# Editing a nanobody against a DUF4406 domain-containing protein

The target, a DUF4406 domain-containing protein: MKIYISGKISGTDLTETRKRFAAVAKVMKRLGVEPVNPLENGLSEHDSWEAHMLKDIADLLQCKAIYMLQGWQESKGARIEYYIATKKRMPIMYEVEQAMISENE

The starting nanobody, numbered sequentially like the target: EVQLVESGGGLVQAGGSLRLFCAASGFTVSDYTMAWLRQAPGKRREWVALINNEGRAVYADSVKDRFTISRDNAKNTVSLQMNSLKPEDTAIYFCARFPPGPNPLWGQGTQVTVSS

The two are predicted to dock like this:
Amino acid sequence: MKIYISGKISGTDLTETRKRFAAVAKVMKRLGVEPVNPLENGLSEHDSWEAHMLKDIADLLQCKAIYMLQGWQESKGARIEYYIATKKRMPIMYEVEQAMISENE
Amino acid sequence: EVQLVESGGGLVQAGGSLRLFCAASGFTVSDYTMAWLRQAPGKRREWVALINNEGRAVYADSVKDRFTISRDNAKNTVSLQMNSLKPEDTAIYFCARFPPGPNPLWGQGTQVTVSS
């Protein structure tokens, strides 16, 4: 079962963002899930936003579910992936729901 | 305390059916994605079904159209209906909460054995 990891990448500290995506992927592997991490898809910072987006959508469409990291709403790419998942009726999971952010603030 | 307890496993002949149950305490199952995992002897753990907080379900291809995940919010339980069972479905079945939070959460498991 493949699960796509979606979140904000552009405009972040990429070192910390790679660690964050990798940590989620590691937990998924422990649970027997095949994580799809867009930061490990063979593209680099030298590839265009459009090339990244095309690869990401192709990979997303091979997944059974999508996992939305906290802050995904600030990302154009993650919002596009969310829209596709909604239209495909793909189960959507949220990091935020686990945190119950409004109750912890 | 957060806890998951699986039950309903047993021995069944090929082609038979079983229903597994997962009782959750310390949290509300409808606030999370809940999943059934299985692990056969000598194999890696695999996801077989999930149900998200909105009630949408997906299945591994190997169990699609044979297994059904559902939840009972009043009892705070998740269940797995397993039909047309095959010997390759023999495994320990675990209920899991995902995202797992700081620590992955699953129960002790329930054994399902399918004889030919």

All structures and outcomes here are computed rather than measured, with each edit's effect inferred from the predicted interface.

## Round 1: R56D + P99V + P104D

With R56D + P99V + P104D, the modelled interaction gets weaker than that of the starting design, our first reference. There, binder Arg56 in CDR2 lies against target Arg89 despite their like charges. In CDR3, Pro99 rests on target Tyr67, and Pro104 on target Arg30 and Leu31. Aspartates might seem good partners for these arginines, but the variant cannot be placed reliably, and no single edit can be blamed.

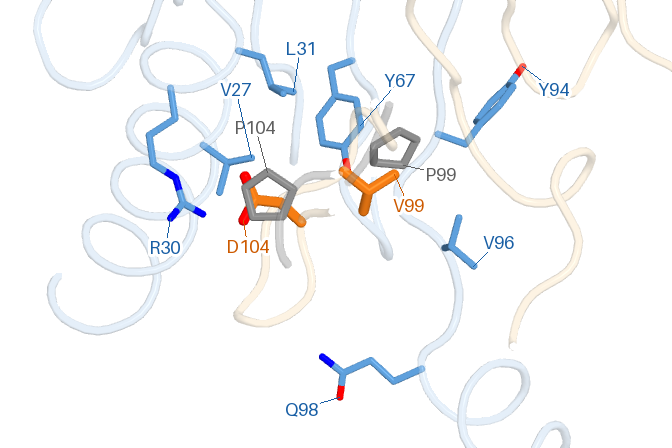
P99V and P104D near target Arg30, Leu31 and Tyr67, with old side chains gray, new ones orange and target residues blue. The close-ups each come from a single predicted structure, whose polar contacts are dashed; the discussion ignores those that don't recur across predictions.

## Round 2: A57I + V58A

The pair A57I + V58A makes the modelled interaction stronger and joins the reference. In CDR2, binder Val58 sits against target Met1, Lys64 and Pro91, while the smaller alanine keeps only Pro91. Position 57 grazes Pro91 as either alanine or isoleucine. Less bulk at 58 may let the surfaces settle together, although the two edits' effects cannot be separated.

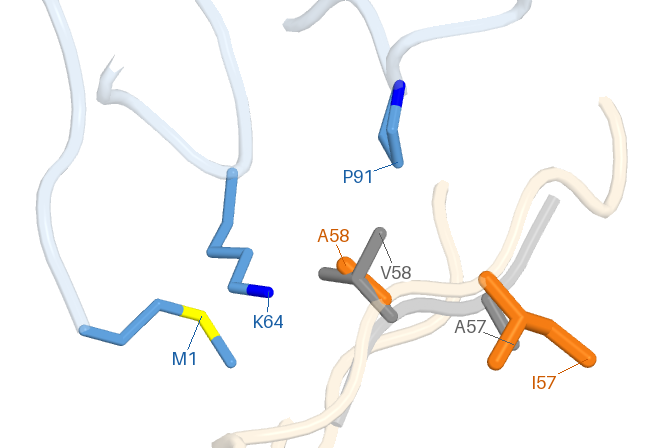
A57I and V58A beside target Met1, Lys64 and Pro91.

## Round 3: T33I

T33I leaves the modelled interaction much weaker. Binder Thr33 in CDR1 leans on Met93, in a target strand. Isoleucine would ordinarily suit a methionine neighbour, yet the variant has no dependable placement. The site may not accommodate a larger, wholly nonpolar side chain.

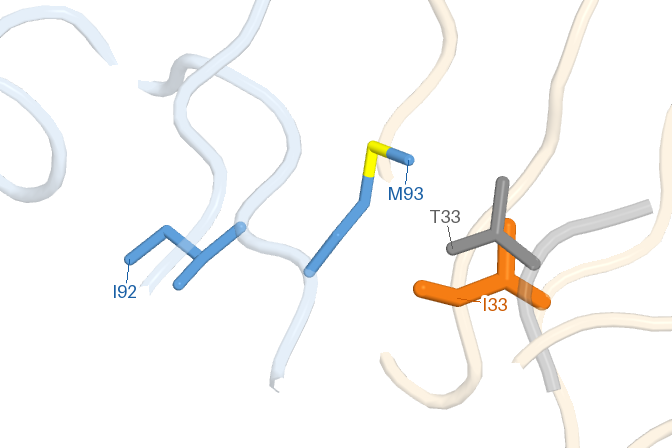
T33I beside target Ile92 and Met93.

## Round 4: L50K + P99E

Under L50K + P99E, the modelled interaction weakens sharply. Binder Leu50 in CDR2 nestles against target Met1 and Pro91, while Pro99 now only brushes target Tyr67, Tyr94 and Glu95. Lysine brings charge to a nonpolar patch, and glutamate could repel Glu95. Either might be costly, but the predicted arrangement is too uncertain to tell.

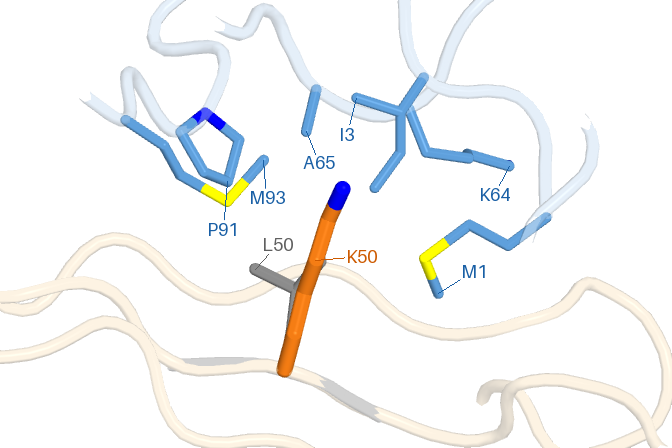
L50K near target Met1, Pro91 and Met93, with the variant laid onto the earlier design's pose.

## Round 5: R56M

The modelled interaction gets weaker with R56M. Methionine keeps binder Arg56's contacts with target Arg89 and Pro91 and removes the close pairing of positive charges, so the contacts do not explain the loss. Arginines can stack their flat guanidinium groups, which is one possible reason that like charges are tolerated here.

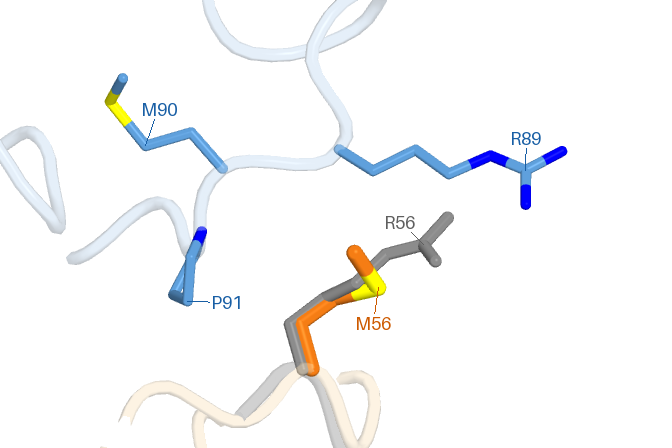
R56M beside target Arg89, Met90 and Pro91.

## Round 6: P100Q

P100Q weakens the modelled interaction. Binder Pro100 in CDR3 rests on Val27 in a target helix, whereas glutamine meets target Val96 instead. Giving up a nonpolar contact, along with the ring that restrains the loop's backbone, may cost more than the new contact returns.

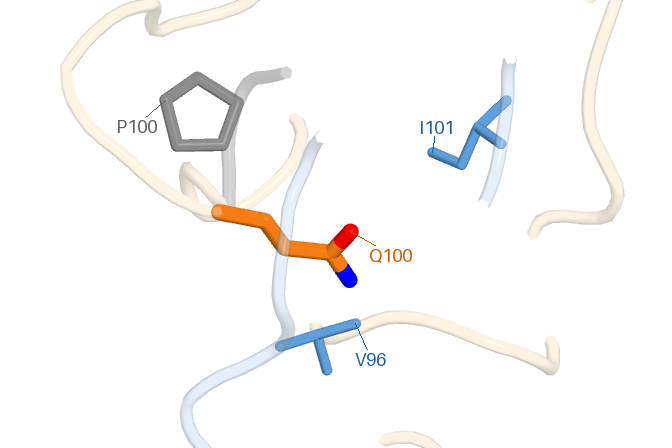
P100Q near target Val96 and Ile101, with the old binder laid onto the new pose.

## Round 7: Y32K

With Y32K, the modelled interaction gets stronger, and the edit is carried forward. Binder Tyr32 in CDR1 forms a hydrogen bond to target Glu97, while lysine makes no lasting contact. The contacts therefore leave the gain unexplained. Longer-range attraction to the glutamate is plausible, but no salt bridge appears.

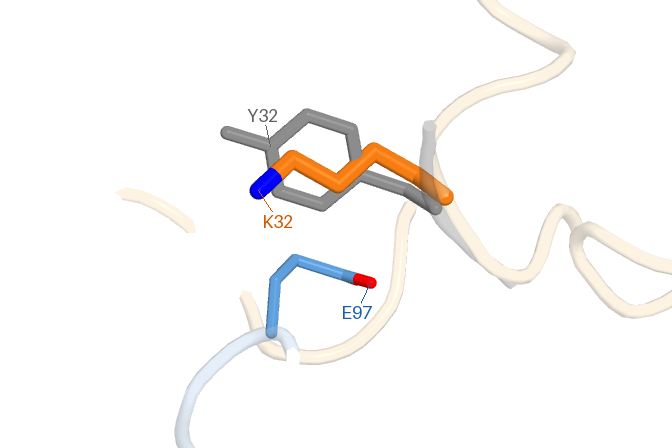
Y32K near target Glu97.

## Round 8: N52D + P102L + P104L

After N52D + P102L + P104L, the modelled interaction is about unchanged, so the reference stands. Binder Asp52 in CDR2 keeps asparagine's contact with target Pro91 and its hydrogen bond to the backbone of target Ile92. In CDR3, neither proline has a steady partner, but Leu102 reaches target Val27, Leu31 and Tyr67, and Leu104 skims Leu31.

The binder also shifts. Its Arg56 gains target Met90 and Ile92, and its Pro100 gains target Val96. Meanwhile, binder Phe98 leaves target Met28 and Leu31, and binder Arg45 also leaves Leu31. These gains and losses may roughly cancel.

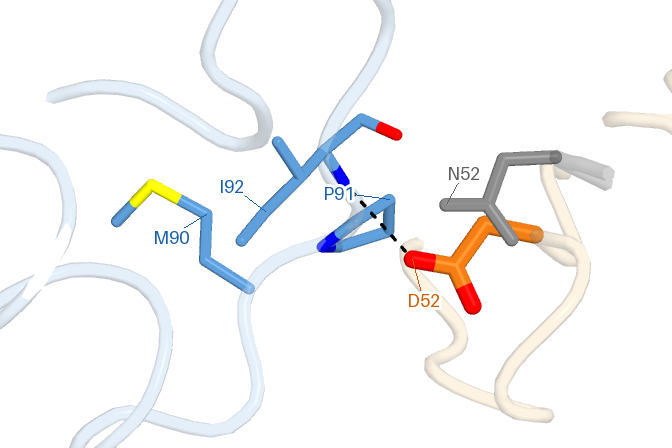
N52D beside target Met90, Pro91 and Ile92.

## Round 9: F98W

F98W gives a weaker modelled interaction. Binder Phe98 in CDR3 occupies a largely nonpolar patch formed by target Met28, Leu31, Tyr67 and Met93. Tryptophan touches the same residues, and binder Pro104 even gains Leu31. The larger ring may fit less comfortably, though the contacts themselves show no penalty.

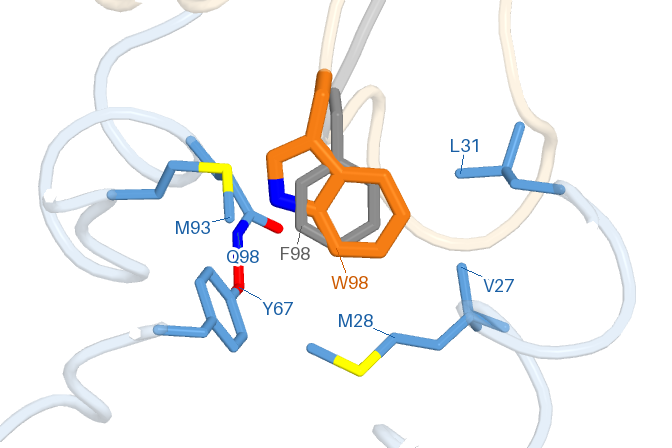
F98W among target Met28, Leu31, Tyr67 and Met93.

## Round 10: T33D

On its own, T33D makes the modelled interaction weaker. Aspartate keeps threonine's contact with target Met93, and binder Leu50 now reaches that methionine too. Nothing lost accounts for the result, but holding a charge against a nonpolar side chain may be costly in this pose.

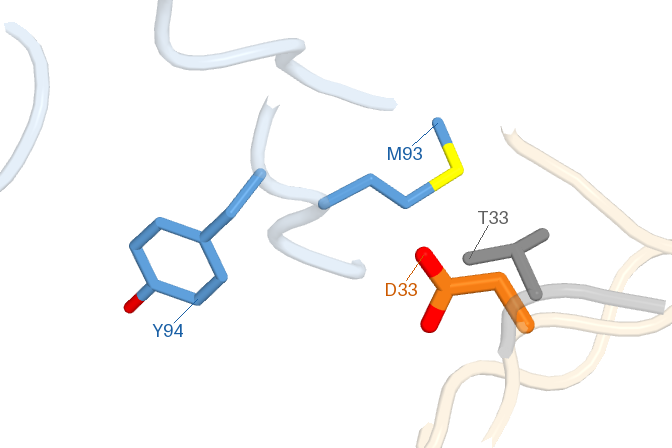
T33D beside target Met93 and Tyr94.

## Round 11: D31R + N53L + R56E

The combination D31R + N53L + R56E makes the modelled interaction much weaker. Binder Arg31 in CDR1 only grazes target Glu97, as aspartate does. Leu53 in CDR2 gives up asparagine's light contacts with target Ile92 and Glu97. Binder Glu56 keeps target Pro91 but loses Arg89, despite being opposite in charge. Neither charge reversal yields a salt bridge, and the cost cannot be pinned on one edit.

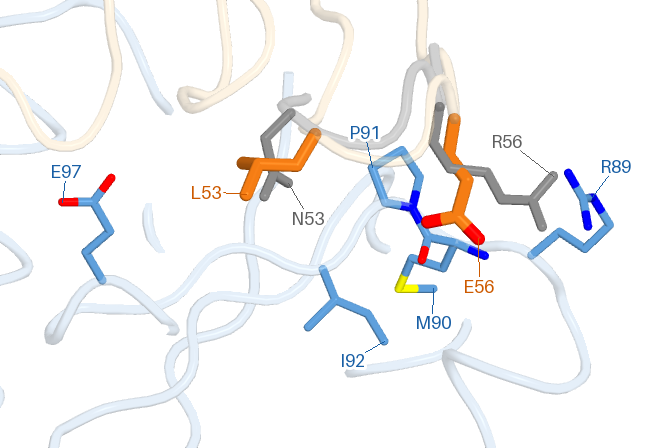
R56E and N53L near target Arg89, Pro91, Ile92 and Glu97.

## Round 12: P102L

With P102L alone, the modelled interaction becomes far weaker. Neither proline nor leucine holds a target contact at this CDR3 position. Leucine does reach the target in round 8, so its placement seems to depend on accompanying edits. Here the loop may lose proline's restraint and get nothing in return.

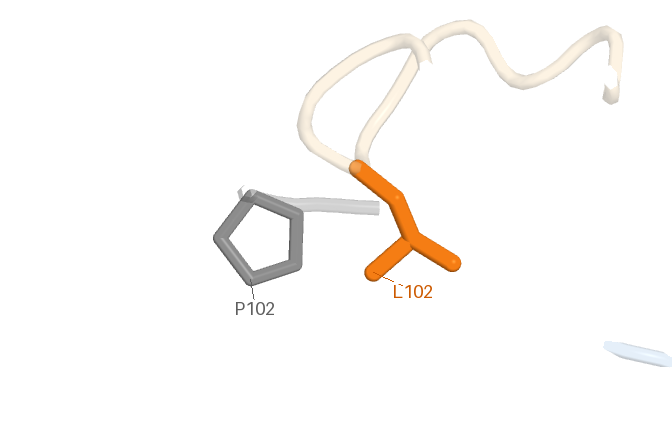
P102L with the old binder laid onto the new pose and no target residue close enough to draw.

## Round 13: P104L

P104L leaves the modelled interaction much the same and is not retained. Binder Leu104 lies against target Arg30 and Leu31, where the reference's proline has no steady contact. Touching more of this helix is evidently not enough to improve the prediction.

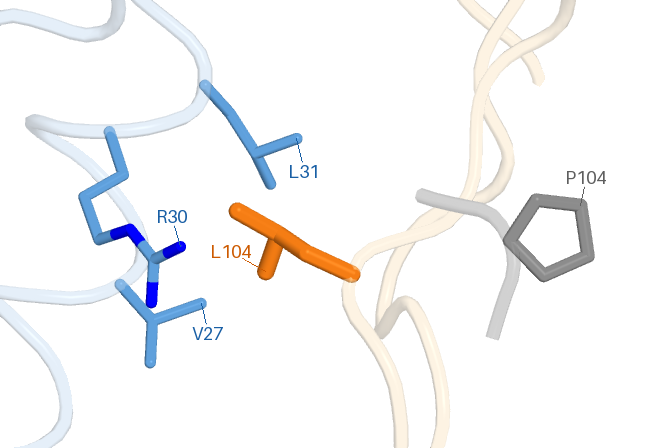
P104L near target Val27, Arg30 and Leu31, with the old binder laid onto the new pose.

## Round 14: N53W + I57W + F98I

For N53W + I57W + F98I, the modelled interaction is much weaker. Binder Trp53 trades light contacts with target Ile92 and Glu97 for one with Tyr94, while Trp57, like isoleucine, only skims target Pro91. Binder Ile98 keeps target Tyr67 and Met93 but loses Met28 and Leu31, and binder Arg45 loses Leu31 too. Leaving that nonpolar patch uncovered is a plausible cost, although the tryptophans may also contribute.

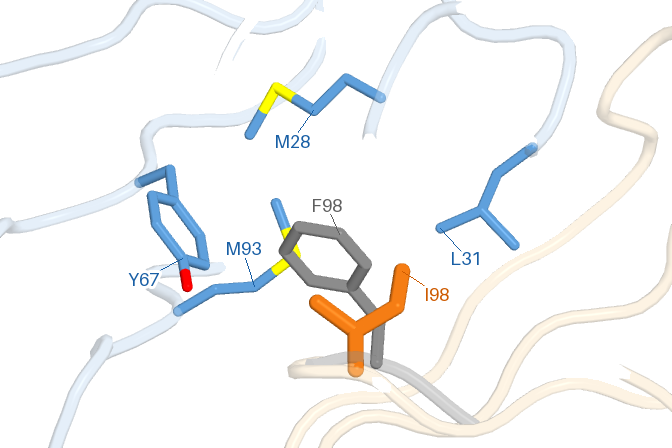
F98I among target Met28, Leu31, Tyr67 and Met93.

## Round 15: L50W

The modelled interaction weakens greatly with L50W. Binder Leu50 fits against target Met1 and Pro91, but the tryptophan variant finds no trustworthy arrangement. Together with the lysine variant in round 4, this suggests a site suited to a medium-sized nonpolar side chain.

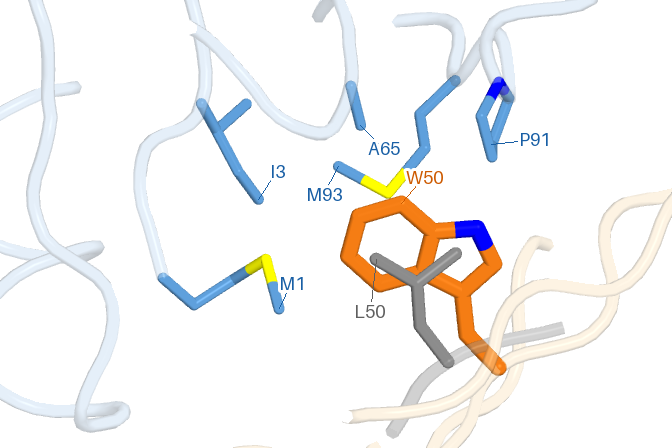
L50W near target Met1, Ile3, Pro91 and Met93.

## Round 16: R56N + Y59W + L105I

R56N + Y59W + L105I produces a far weaker modelled interaction. Binder Asn56 keeps target Pro91 but loses Arg89. In CDR2, Trp59 brushes target Met1 and Lys64 just as tyrosine does. In CDR3, Ile105 loses leucine's faint contact with target Arg30 and Leu31, and binder Phe98 slips off target Met28. No edit is isolated, though the result agrees with earlier losses on replacing Arg56.

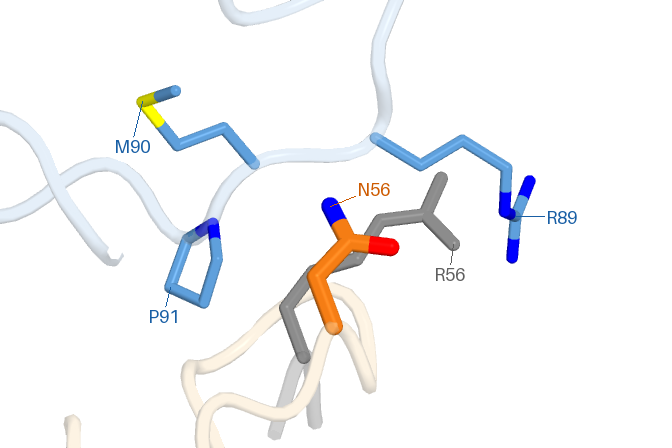
R56N beside target Arg89, Met90 and Pro91.

## Round 17: T33D + N52D + P102L

With T33D + N52D + P102L, the modelled interaction gets stronger, and all three edits enter the reference. Binder Asp33 still meets target Met93, and Asp52 preserves the Pro91 contact and the hydrogen bond to target Ile92's backbone. Binder Leu102, unlike proline, settles against target Val27, Met28, Leu31 and Tyr67.

The pose shifts, bringing binder Trp47 and Leu50 onto target Met93 and binder Arg56 onto target Met90. Binder Arg45 loses its hydrogen bond to target Arg30's backbone. Binder Phe98 withdraws from Met28 and Leu31, so Leu102 effectively takes over that surface.

T33D and P102L each weaken the modelled interaction alone, so their effects depend on context. Both variants in which Leu102 reaches the target contain Asp52. It may favor the shifted pose, but N52D is never tested by itself.

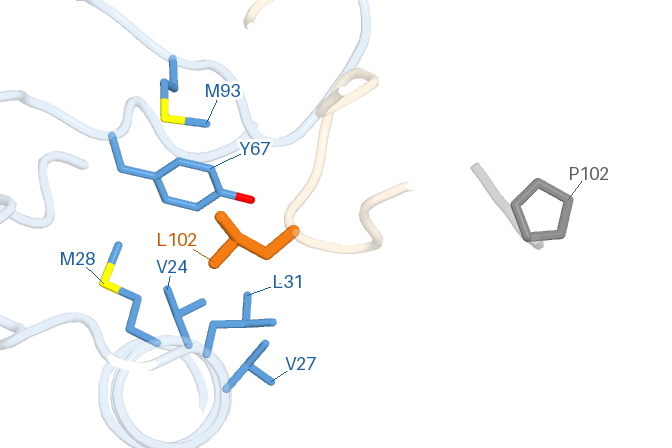
P102L among target Val27, Met28, Leu31 and Tyr67, with the old binder laid onto the new pose.

## Round 18: P99G

P99G strengthens the modelled interaction and is kept. Neither proline nor glycine has a steady target contact here, so direct contacts do not explain the gain. Glycine allows backbone angles that proline forbids and may help the rest of CDR3 settle.

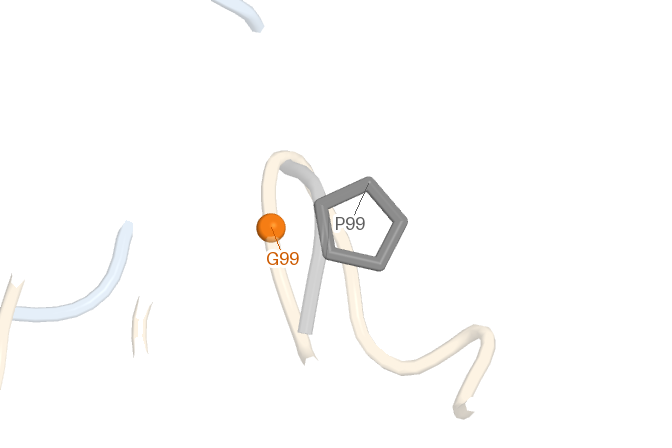
P99G, with no target residue close enough to draw.

## The final design and what the target wants

The best design carries Y32K + T33D + N52D + A57I + V58A + P99G + P102L. Its modelled interaction is much stronger than the starting design's, and its interface is predicted with confidence.

Final sequence: EVQLVESGGGLVQAGGSLRLFCAASGFTVSDKDMAWLRQAPGKRREWVALIDNEGRIAYADSVKDRFTISRDNAKNTVSLQMNSLKPEDTAIYFCARFGPGLNPLWGQGTQVTVSS

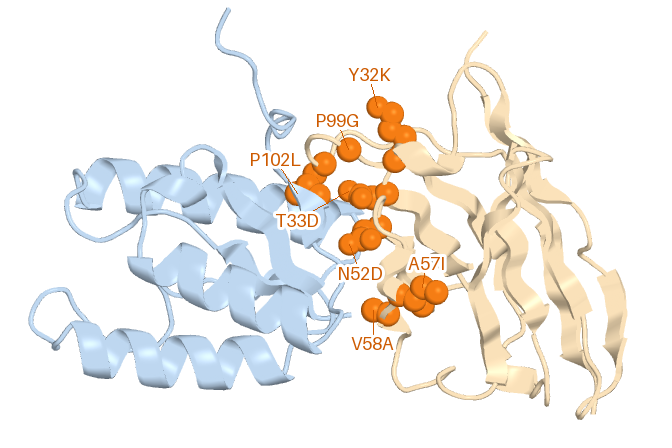
The final complex, with the target pale blue, the binder pale orange and side chains that differ from the start as orange spheres.

The predictions favor nonpolar cover for the target's helix and neighbouring strands. Binder Leu102 covers target Val27, Met28 and Tyr67, and binder Pro104 meets target Leu31. Binder Trp47, Leu50 and Phe98 gather around target Met93, with Trp47 also reaching target Met1, Gly32 and Val33. Binder Pro100 rests on target Val96 and Glu97.

The favored polar contacts largely use the target's backbone: binder Trp47 hydrogen-bonds to Leu31, binder Asp52 to Ile92, and the backbone of binder Gly101 to Tyr94 and Glu95. Binder Asp61 adds a salt bridge with target Lys64, and binder Arg56 stretches along the target from Arg89 to Ile92.

Elsewhere on the binder, the predictions favor lysine at 32, glycine at 99, and alanine at 58 paired with isoleucine at 57. Asp33 and Leu102 are favored as a set with Asp52, and disfavored singly. The predictions argue against isoleucine at 33, tryptophan at 50 or 98, glutamine at 100, and replacing Arg56 merely because it faces another arginine.